# Side-chain edits in a minibinder against LAMTOR3

The target is the Ragulator complex protein LAMTOR3 homolog from Neoptera, or possibly one domain of it.

Target sequence: MVDDLRKYLNHLLEKVNGLHCILITDRDGVPLVRAVTERAPPLALRPNFISTFGMATDQASKLGLGRNKTIISMYSSYQVVQMSKLPLVITFIGSDNCNTGHILSLESQIEPFLKDLEVVVADAP

Starting minibinder, 87 residues: NTLEKLIFLFSSGSKIIINIKTDKDVDELDDGEVVIEASLINNFGEKIKVEAKKIFVSEPKFEVKDKGPDEFELIIGKFKIEIKIVN

Here is the predicted structure of the unmutated complex.
């Protein structure tokens, strides 16, 4: 189940040029599933960097523009795309040349696997 | 490696785009080392004119504060950006 998702995420890393990392975490940034290549930038994997999304998206959702679903952070040599699939967060890390639209399209491909993970995070009653 | 752009995508279809021009990490910047430009694209795809102010803050963080229907502030690292929709 989790192992199947990890294998699928590794497949996506091979399929999408320039994609280095896919993380699935809880809202606090605690990792549940990790797929990483050797090309992933070490700074982008820092827990403090990953964990700020939950606070940022919660605050952005207060702006009267609807719920903040995605934050894209573009750096000079890499990009980070973080998606709210609460209670889960998907984080993608790719090169600056990675196609951002392609990354965004991965949401629908990953979403079917998240239901089983949501049960684990909810710590079933 | 420097942050150059932030894009916020909303369920309404609206976006906020922030372009940042600097040669340092936003957590390490001093006042006067960054150029920031912000835009709002509404849920109809129209670019809404906004004003953005840069204000230096001493402790780096990432925070958004709602200041009313036409105004919010965004803190990125050591910068506070106050965004106001211009009629």
């Amino acid at each position: 189940m989790v192992d199947d998702l990890r294998k699928y995420l590794n497949h996506l890393l091979e399929k999408v040029n320039g994609l280095h990392c896919i993380l699935i975490t809880d809202r606090d940034g605690v990792p549940l599933v990790r797929a990483v290549t050797e090309r992933a930038p070490p700074l982008a994997l820092r827990p403090n960097f990953i964990s700020t999304f939950g606070m940022a998206t919660d605050q952005a959702s207060k702006l009267g523009l609807g719920r903040n679903k995605t934050i894209i952070s573009m750096y000079s040599s890499y990009q980070v795309v973080q998606m709210s699939k609460l209670p889960l967060v998907i984080t993608f890390i790719g090169s600056d040349n990675c196609n951002t639209g392609h990354i965004l399209s991965l949401e629908s491909q990953i979403e079917p696997f998240l239901k089983d993970l949501e049960v684990v995070v909810a710590d079933a009653p | 490696n420097t942050l150059e752009k932030l894009i916020f995508l909303f369920s309404s279809g609206s976006k906020i785009i922030i372009n940042i021009k600097t040669d340092k990490d936003v957590d390490e910047l001093d006042d006067g080392e960054v150029v920031i430009e912000a835009s709002l694209i509404n849920n109809f795809g129209e670019k809404i004119k906004v004003e953005a102010k840069k204000i230096f803050v001493s402790e780096p963080k990432f925070e958004v504060k709602d200041k009313g229907p036409d105004e919010f502030e965004l803190i990125i690292g050591k910068f506070k950006i106050e965004i106001k929709i211009v009629n």

All structures and outcomes described here are computed predictions, and none is an experimental measurement.

The site comprises a target strand (K69 to Y75), its flanking loops and a neighbouring helix bearing A56, Q59, A60 and L63. The binder's first strand pairs with the target strand through backbone hydrogen bonds, while its other strands cover the helix and the loop residue L65. Each design is made from the running best, initially the starting sequence, and compared with it.

(1) The first design changes F to L at position 8 and F to Y at position 10. Binder F8 rests on target A60 and I71, and F10 on target A60, L65 and N68. The design is inferior by the score. Y10 gains a hydrogen bond to the target's A60 backbone, but L8 loses I71 and only grazes its neighbours. Poorer filling at position 8 may be responsible, though the edits are not separated.

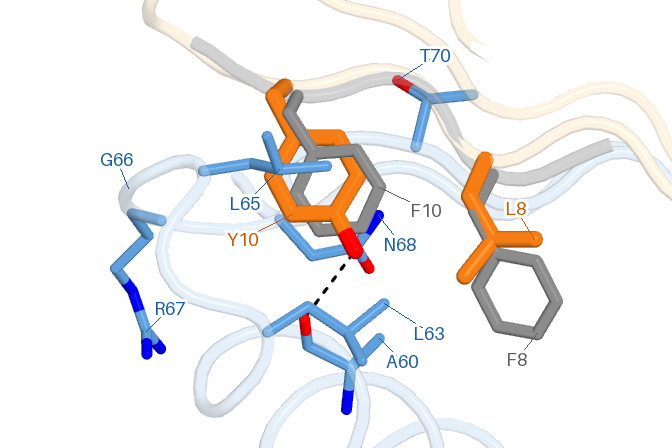
F to L at position 8 and F to Y at position 10 near target A60, L65 and N68, with old side chains gray, new ones orange and target residues blue. Only one of the repeated predictions is pictured each time, with dashes for its possible hydrogen bonds; some don't hold up in repeat predictions, and the text doesn't count them.

(2) F to H at position 10 accompanies S to E at position 11. The phenylalanine lies against target A60, L65 and N68, while the serine bonds to the R67 backbone and touches K69. By the score, little changes. H10 keeps the ring's contacts and hydrogen-bonds to target G66 and N68, whereas E11 loses serine's side-chain bond, so gains and losses may cancel. Neither edit is kept.

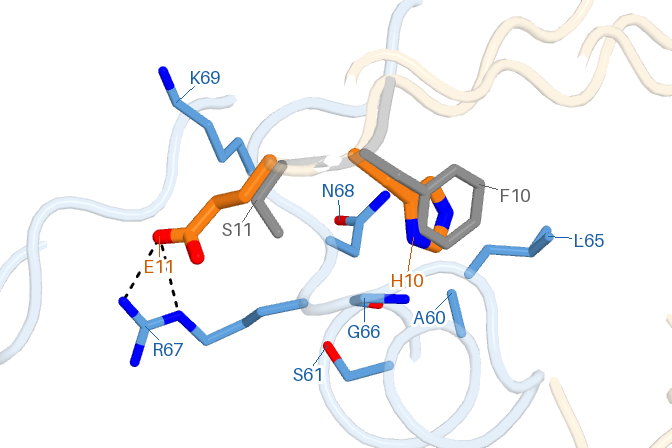
F to H at position 10 and S to E at position 11, beside target L65 to K69.

(3) The same ring, over target A60, L65 and N68, is edited alone: F to I at position 10. The result is inferior by the score. I10 touches target L65, G66 and N68 but not A60, suggesting that a branched side chain spans this space less well than a ring.

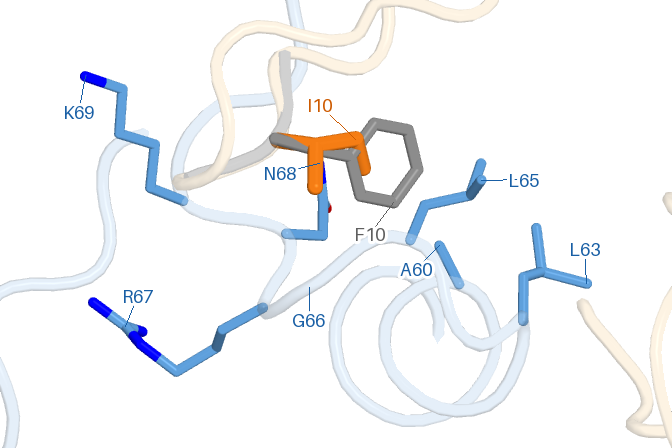
F to I at position 10, with target A60, L65, G66 and N68.

(4) This design combines N to S at position 1 with F to Y at position 62. Binder N1 hydrogen-bonds to target S76 and S77 and touches Y78, while F62 meets target A56. Superior by the score, it becomes the running best. S1 preserves the asparagine's contacts, and Y62 lies against target N48 and F49 with a hydrogen bond to R46. The tyrosine's new reach may help, but neither edit can be credited alone.

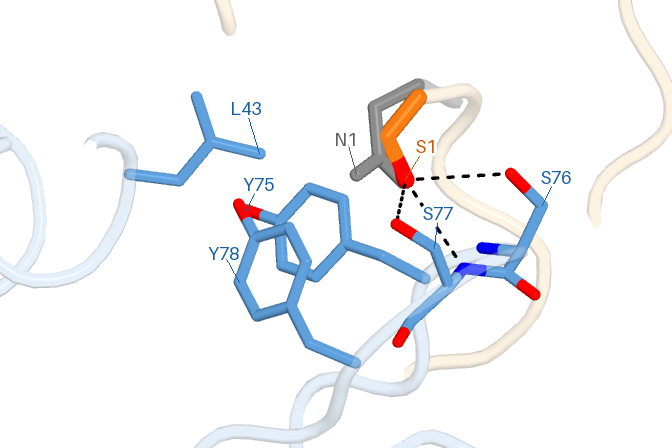
N to S at position 1, near target S76, S77 and Y78.

(5) Next come I to M at position 7 and V to I at position 64. Binder I7 pairs with target I72, and V64 sits on target M55, A56 and Q59. The pair proves inferior by the score. M7 retains its partner, but I64 shifts toward target A60 and L63, and binder Y62 leaves N48 and F49. Added bulk may alter how the sheet sits on the helix.

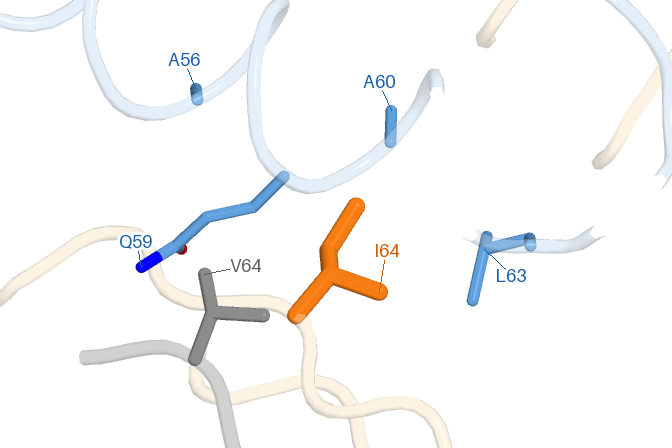
V to I at position 64 near target A56, Q59, A60 and L63, with the old binder laid onto the new pose.

(6) L to V at position 3 is paired with F to N at position 8. The leucine contacts target S73 and Y75, and the phenylalanine A60 and I71. This design is far inferior by the score. No reliable bound arrangement emerges, so its contacts cannot be read. Reducing hydrophobic bulk at both places plausibly undermines the strand pairing.

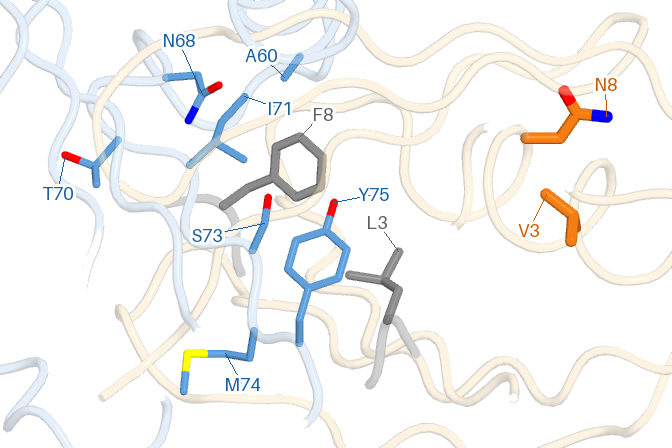
L to V at position 3 and F to N at position 8, laid onto the earlier pose beside target A60, I71, S73 and Y75.

(7) The edits are E to D at position 4 and L to F at position 40. Binder E4 pairs with target M74 and touches S76, while L40 meets target L65. The design is about level by the score and is not retained. D4 keeps only the backbone bond and F40 finds no lasting partner, suggesting that the lost side-chain contacts matter little.

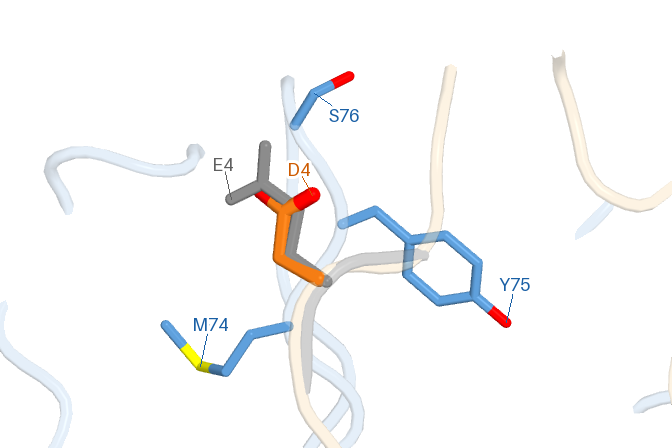
E to D at position 4, alongside target M74, Y75 and S76.

(8) L to P at position 9 joins V to I at position 64. The leucine's backbone bonds to target N68, K69 and T70 and its side chain touches T70 and L104; the valine covers target M55, A56 and Q59. By the score, the design is inferior. P9 loses the K69 and T70 bonds and the L104 contact, and I64 loses M55. Proline lacks an amide hydrogen and probably disrupts the pairing, although I64 may contribute.

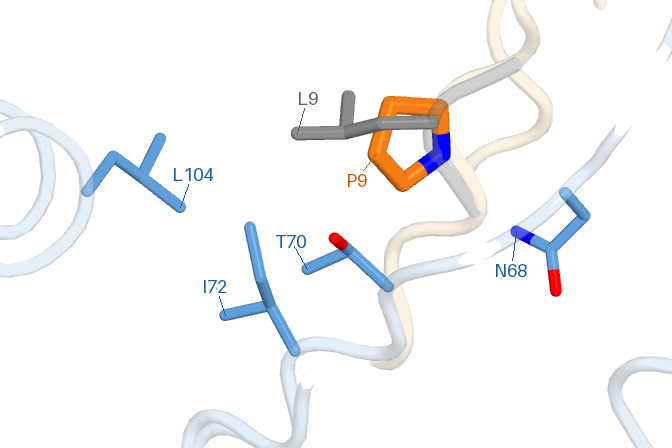
L to P at position 9, with target N68, T70, I72 and L104.

(9) This design changes S to D at position 11 and K to V at position 54. The serine engages target R67 and K69, whereas the lysine has no stable target contact. The outcome is superior by the score, and both edits are carried forward. D11 keeps the hydrogen bonds and also leans on target R67; V54 stays off the interface. Aspartate may suit these basic neighbours, or valine may stabilise its own strand.

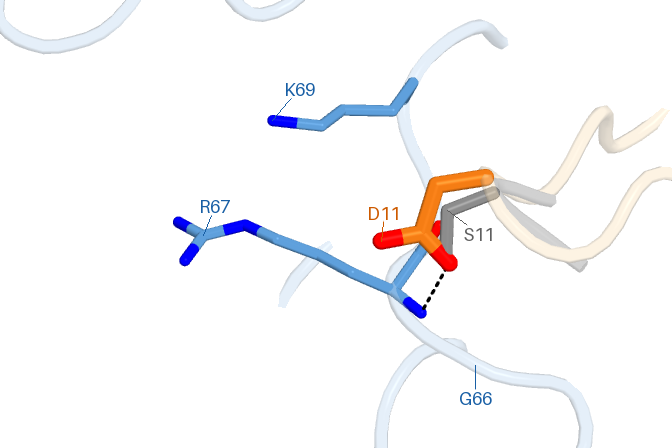
S to D at position 11, near target G66, R67 and K69.

(10) L to N at position 9 comes with I to R at position 83. The leucine side chain lies on target T70 and L104, and the isoleucine only brushes L63. The combination is far inferior by the score. The binder shifts, N9 keeps its backbone bonds but loses target L104, and R83 makes no persistent contact. Lost hydrophobic packing, a charge disturbing the binder's fold, or both could be responsible.

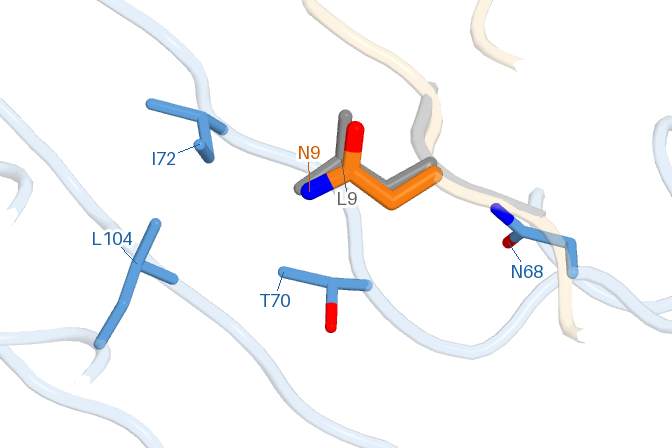
L to N at position 9, with target N68, T70, I72 and L104.

(11) The next edits are D to R at position 11, which contacts target R67 and K69, and N to W at position 42, which touches target L65. The design is comparable by the score, leaving the running best unchanged. R11 keeps the backbone pairing and both neighbours, while W42 only skims L65. Tolerance of this reversal argues against charge alone explaining design 9.

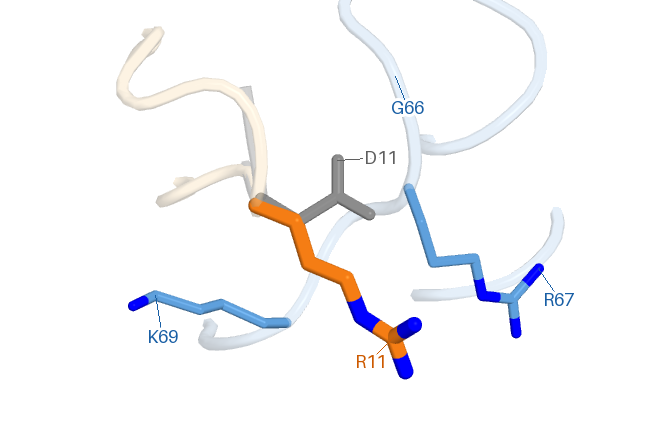
D to R at position 11, near target G66, R67 and K69.

(12) A single edit, F to K at position 56, replaces a strand residue with no sustained target contact. The design is far superior by the score and becomes the running best. K56 likewise stays off the target, and the minor contact changes elsewhere do not explain the gain. Lysine may simply suit this part of the binder better than a hydrophobic ring.

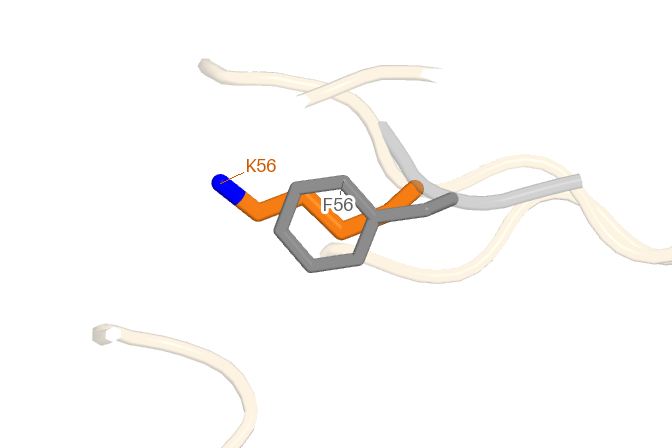
F to K at position 56, with no target residue close enough to be drawn.

(13) I to L at position 85 alters a side chain resting on target L63. By the score the two designs are about equal, and isoleucine stays. L85 reaches both L63 and L65 of the target while binder F44 loses L65, so one contact may merely replace another.

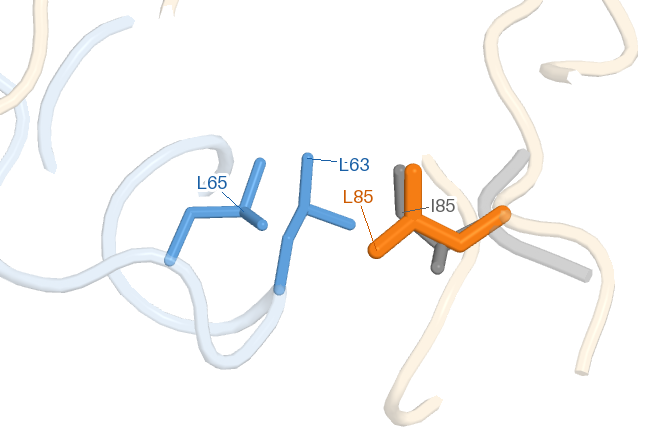
I to L at position 85, beside target L63 and L65.

(14) D to Q at position 11 is combined with E to L at position 63. The aspartate engages target R67 and K69, and the glutamate scarcely reaches target T52. The result is far inferior by the score. Q11 loses aspartate's side-chain hydrogen bond, and the new leucine still only grazes T52. Since R11 also loses that bond without evident cost, the contacts do not explain so large a drop; the edit at binder position 63 may contribute.

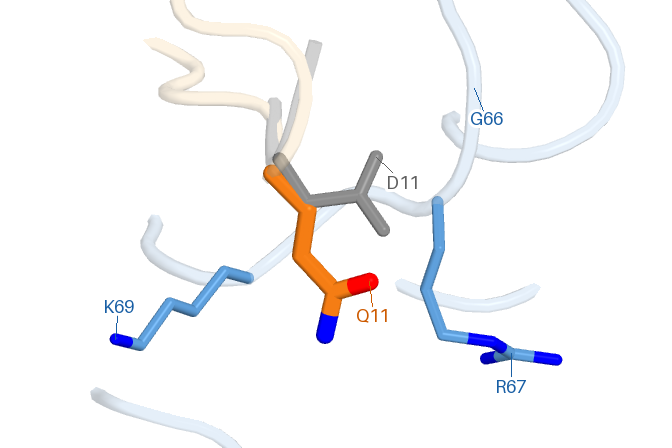
D to Q at position 11, near target G66, R67 and K69.

(15) L to G at position 3 edits the residue lying against target S73 and Y75. By the score, this design is far inferior. G3 holds no steady contact, and binder S1 loses hydrogen bonds to target S76 and S77. The leucine probably anchors the binder's N-terminus, which glycine leaves more flexible.

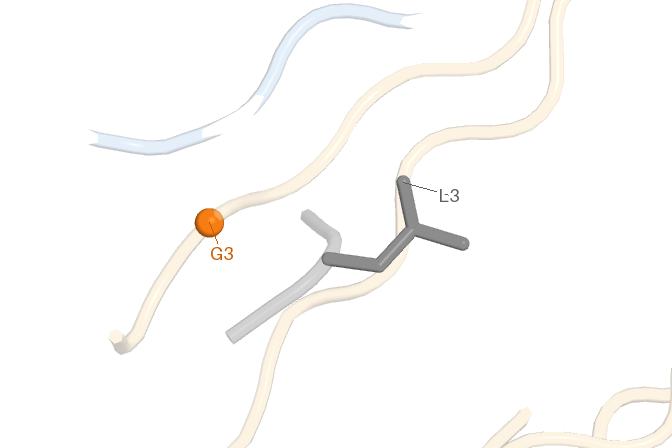
L to G at position 3, with the old binder laid onto the new pose and no target residue near enough to be drawn.

(16) V to F at position 64 replaces the side chain over target M55, A56 and Q59. The design is inferior by the score. F64 keeps M55 and Q59 but loses A56, and binder L9 parts from target L104. As with isoleucine, a larger residue seems to fit the helix less well.

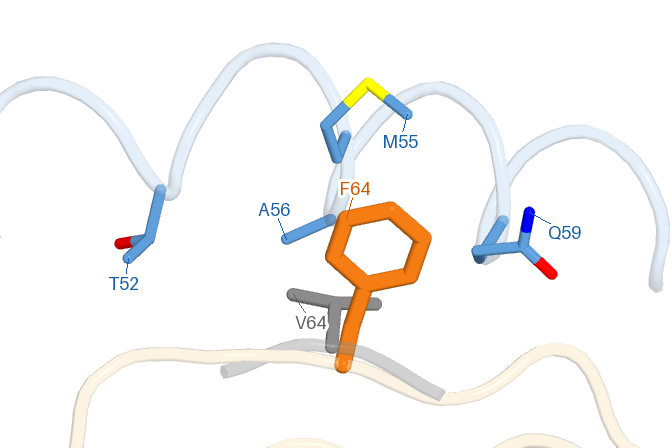
V to F at position 64, against target T52, M55, A56 and Q59.

The overall best is design 12, which is far superior to the start by the score and has a confidently predicted interface. It carries N to S at position 1, S to D at position 11, K to V at position 54, F to K at position 56 and F to Y at position 62.

Final sequence: STLEKLIFLFDSGSKIIINIKTDKDVDELDDGEVVIEASLINNFGEKIKVEAKVIKVSEPKYEVKDKGPDEFELIIGKFKIEIKIVN

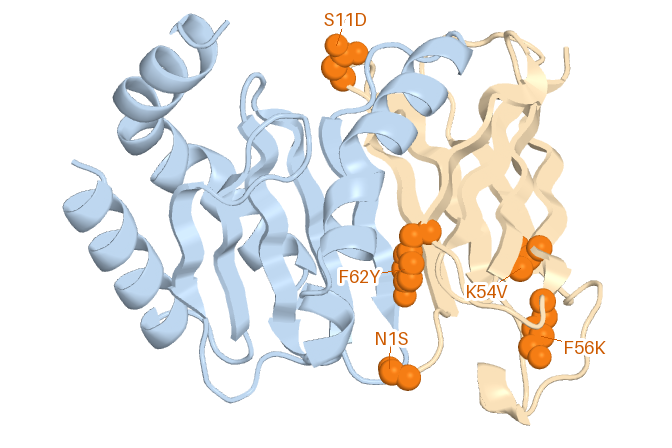
The final complex, with the target pale blue, the binder pale orange and side chains that differ from the start as orange spheres.

The predictions favor a binder whose residues 2 to 11 run along the target backbone from S76 to R67, supported by hydrophobic side chains. The clearest preferences are leucine at position 3 against target S73 and Y75, a ring at position 10 between target A60 and L65, and a compact valine at position 64 on the helix. Paired edits also support phenylalanine at position 8 and leucine at position 9 and, more tentatively, small hydrogen-bonding residues at positions 1 and 11 and tyrosine at position 62. Away from the interface, lysine is strongly favored over phenylalanine at position 56. The predictions disfavor proline in the pairing strand, smaller or polar replacements for its hydrophobic anchors, and extra bulk at position 64.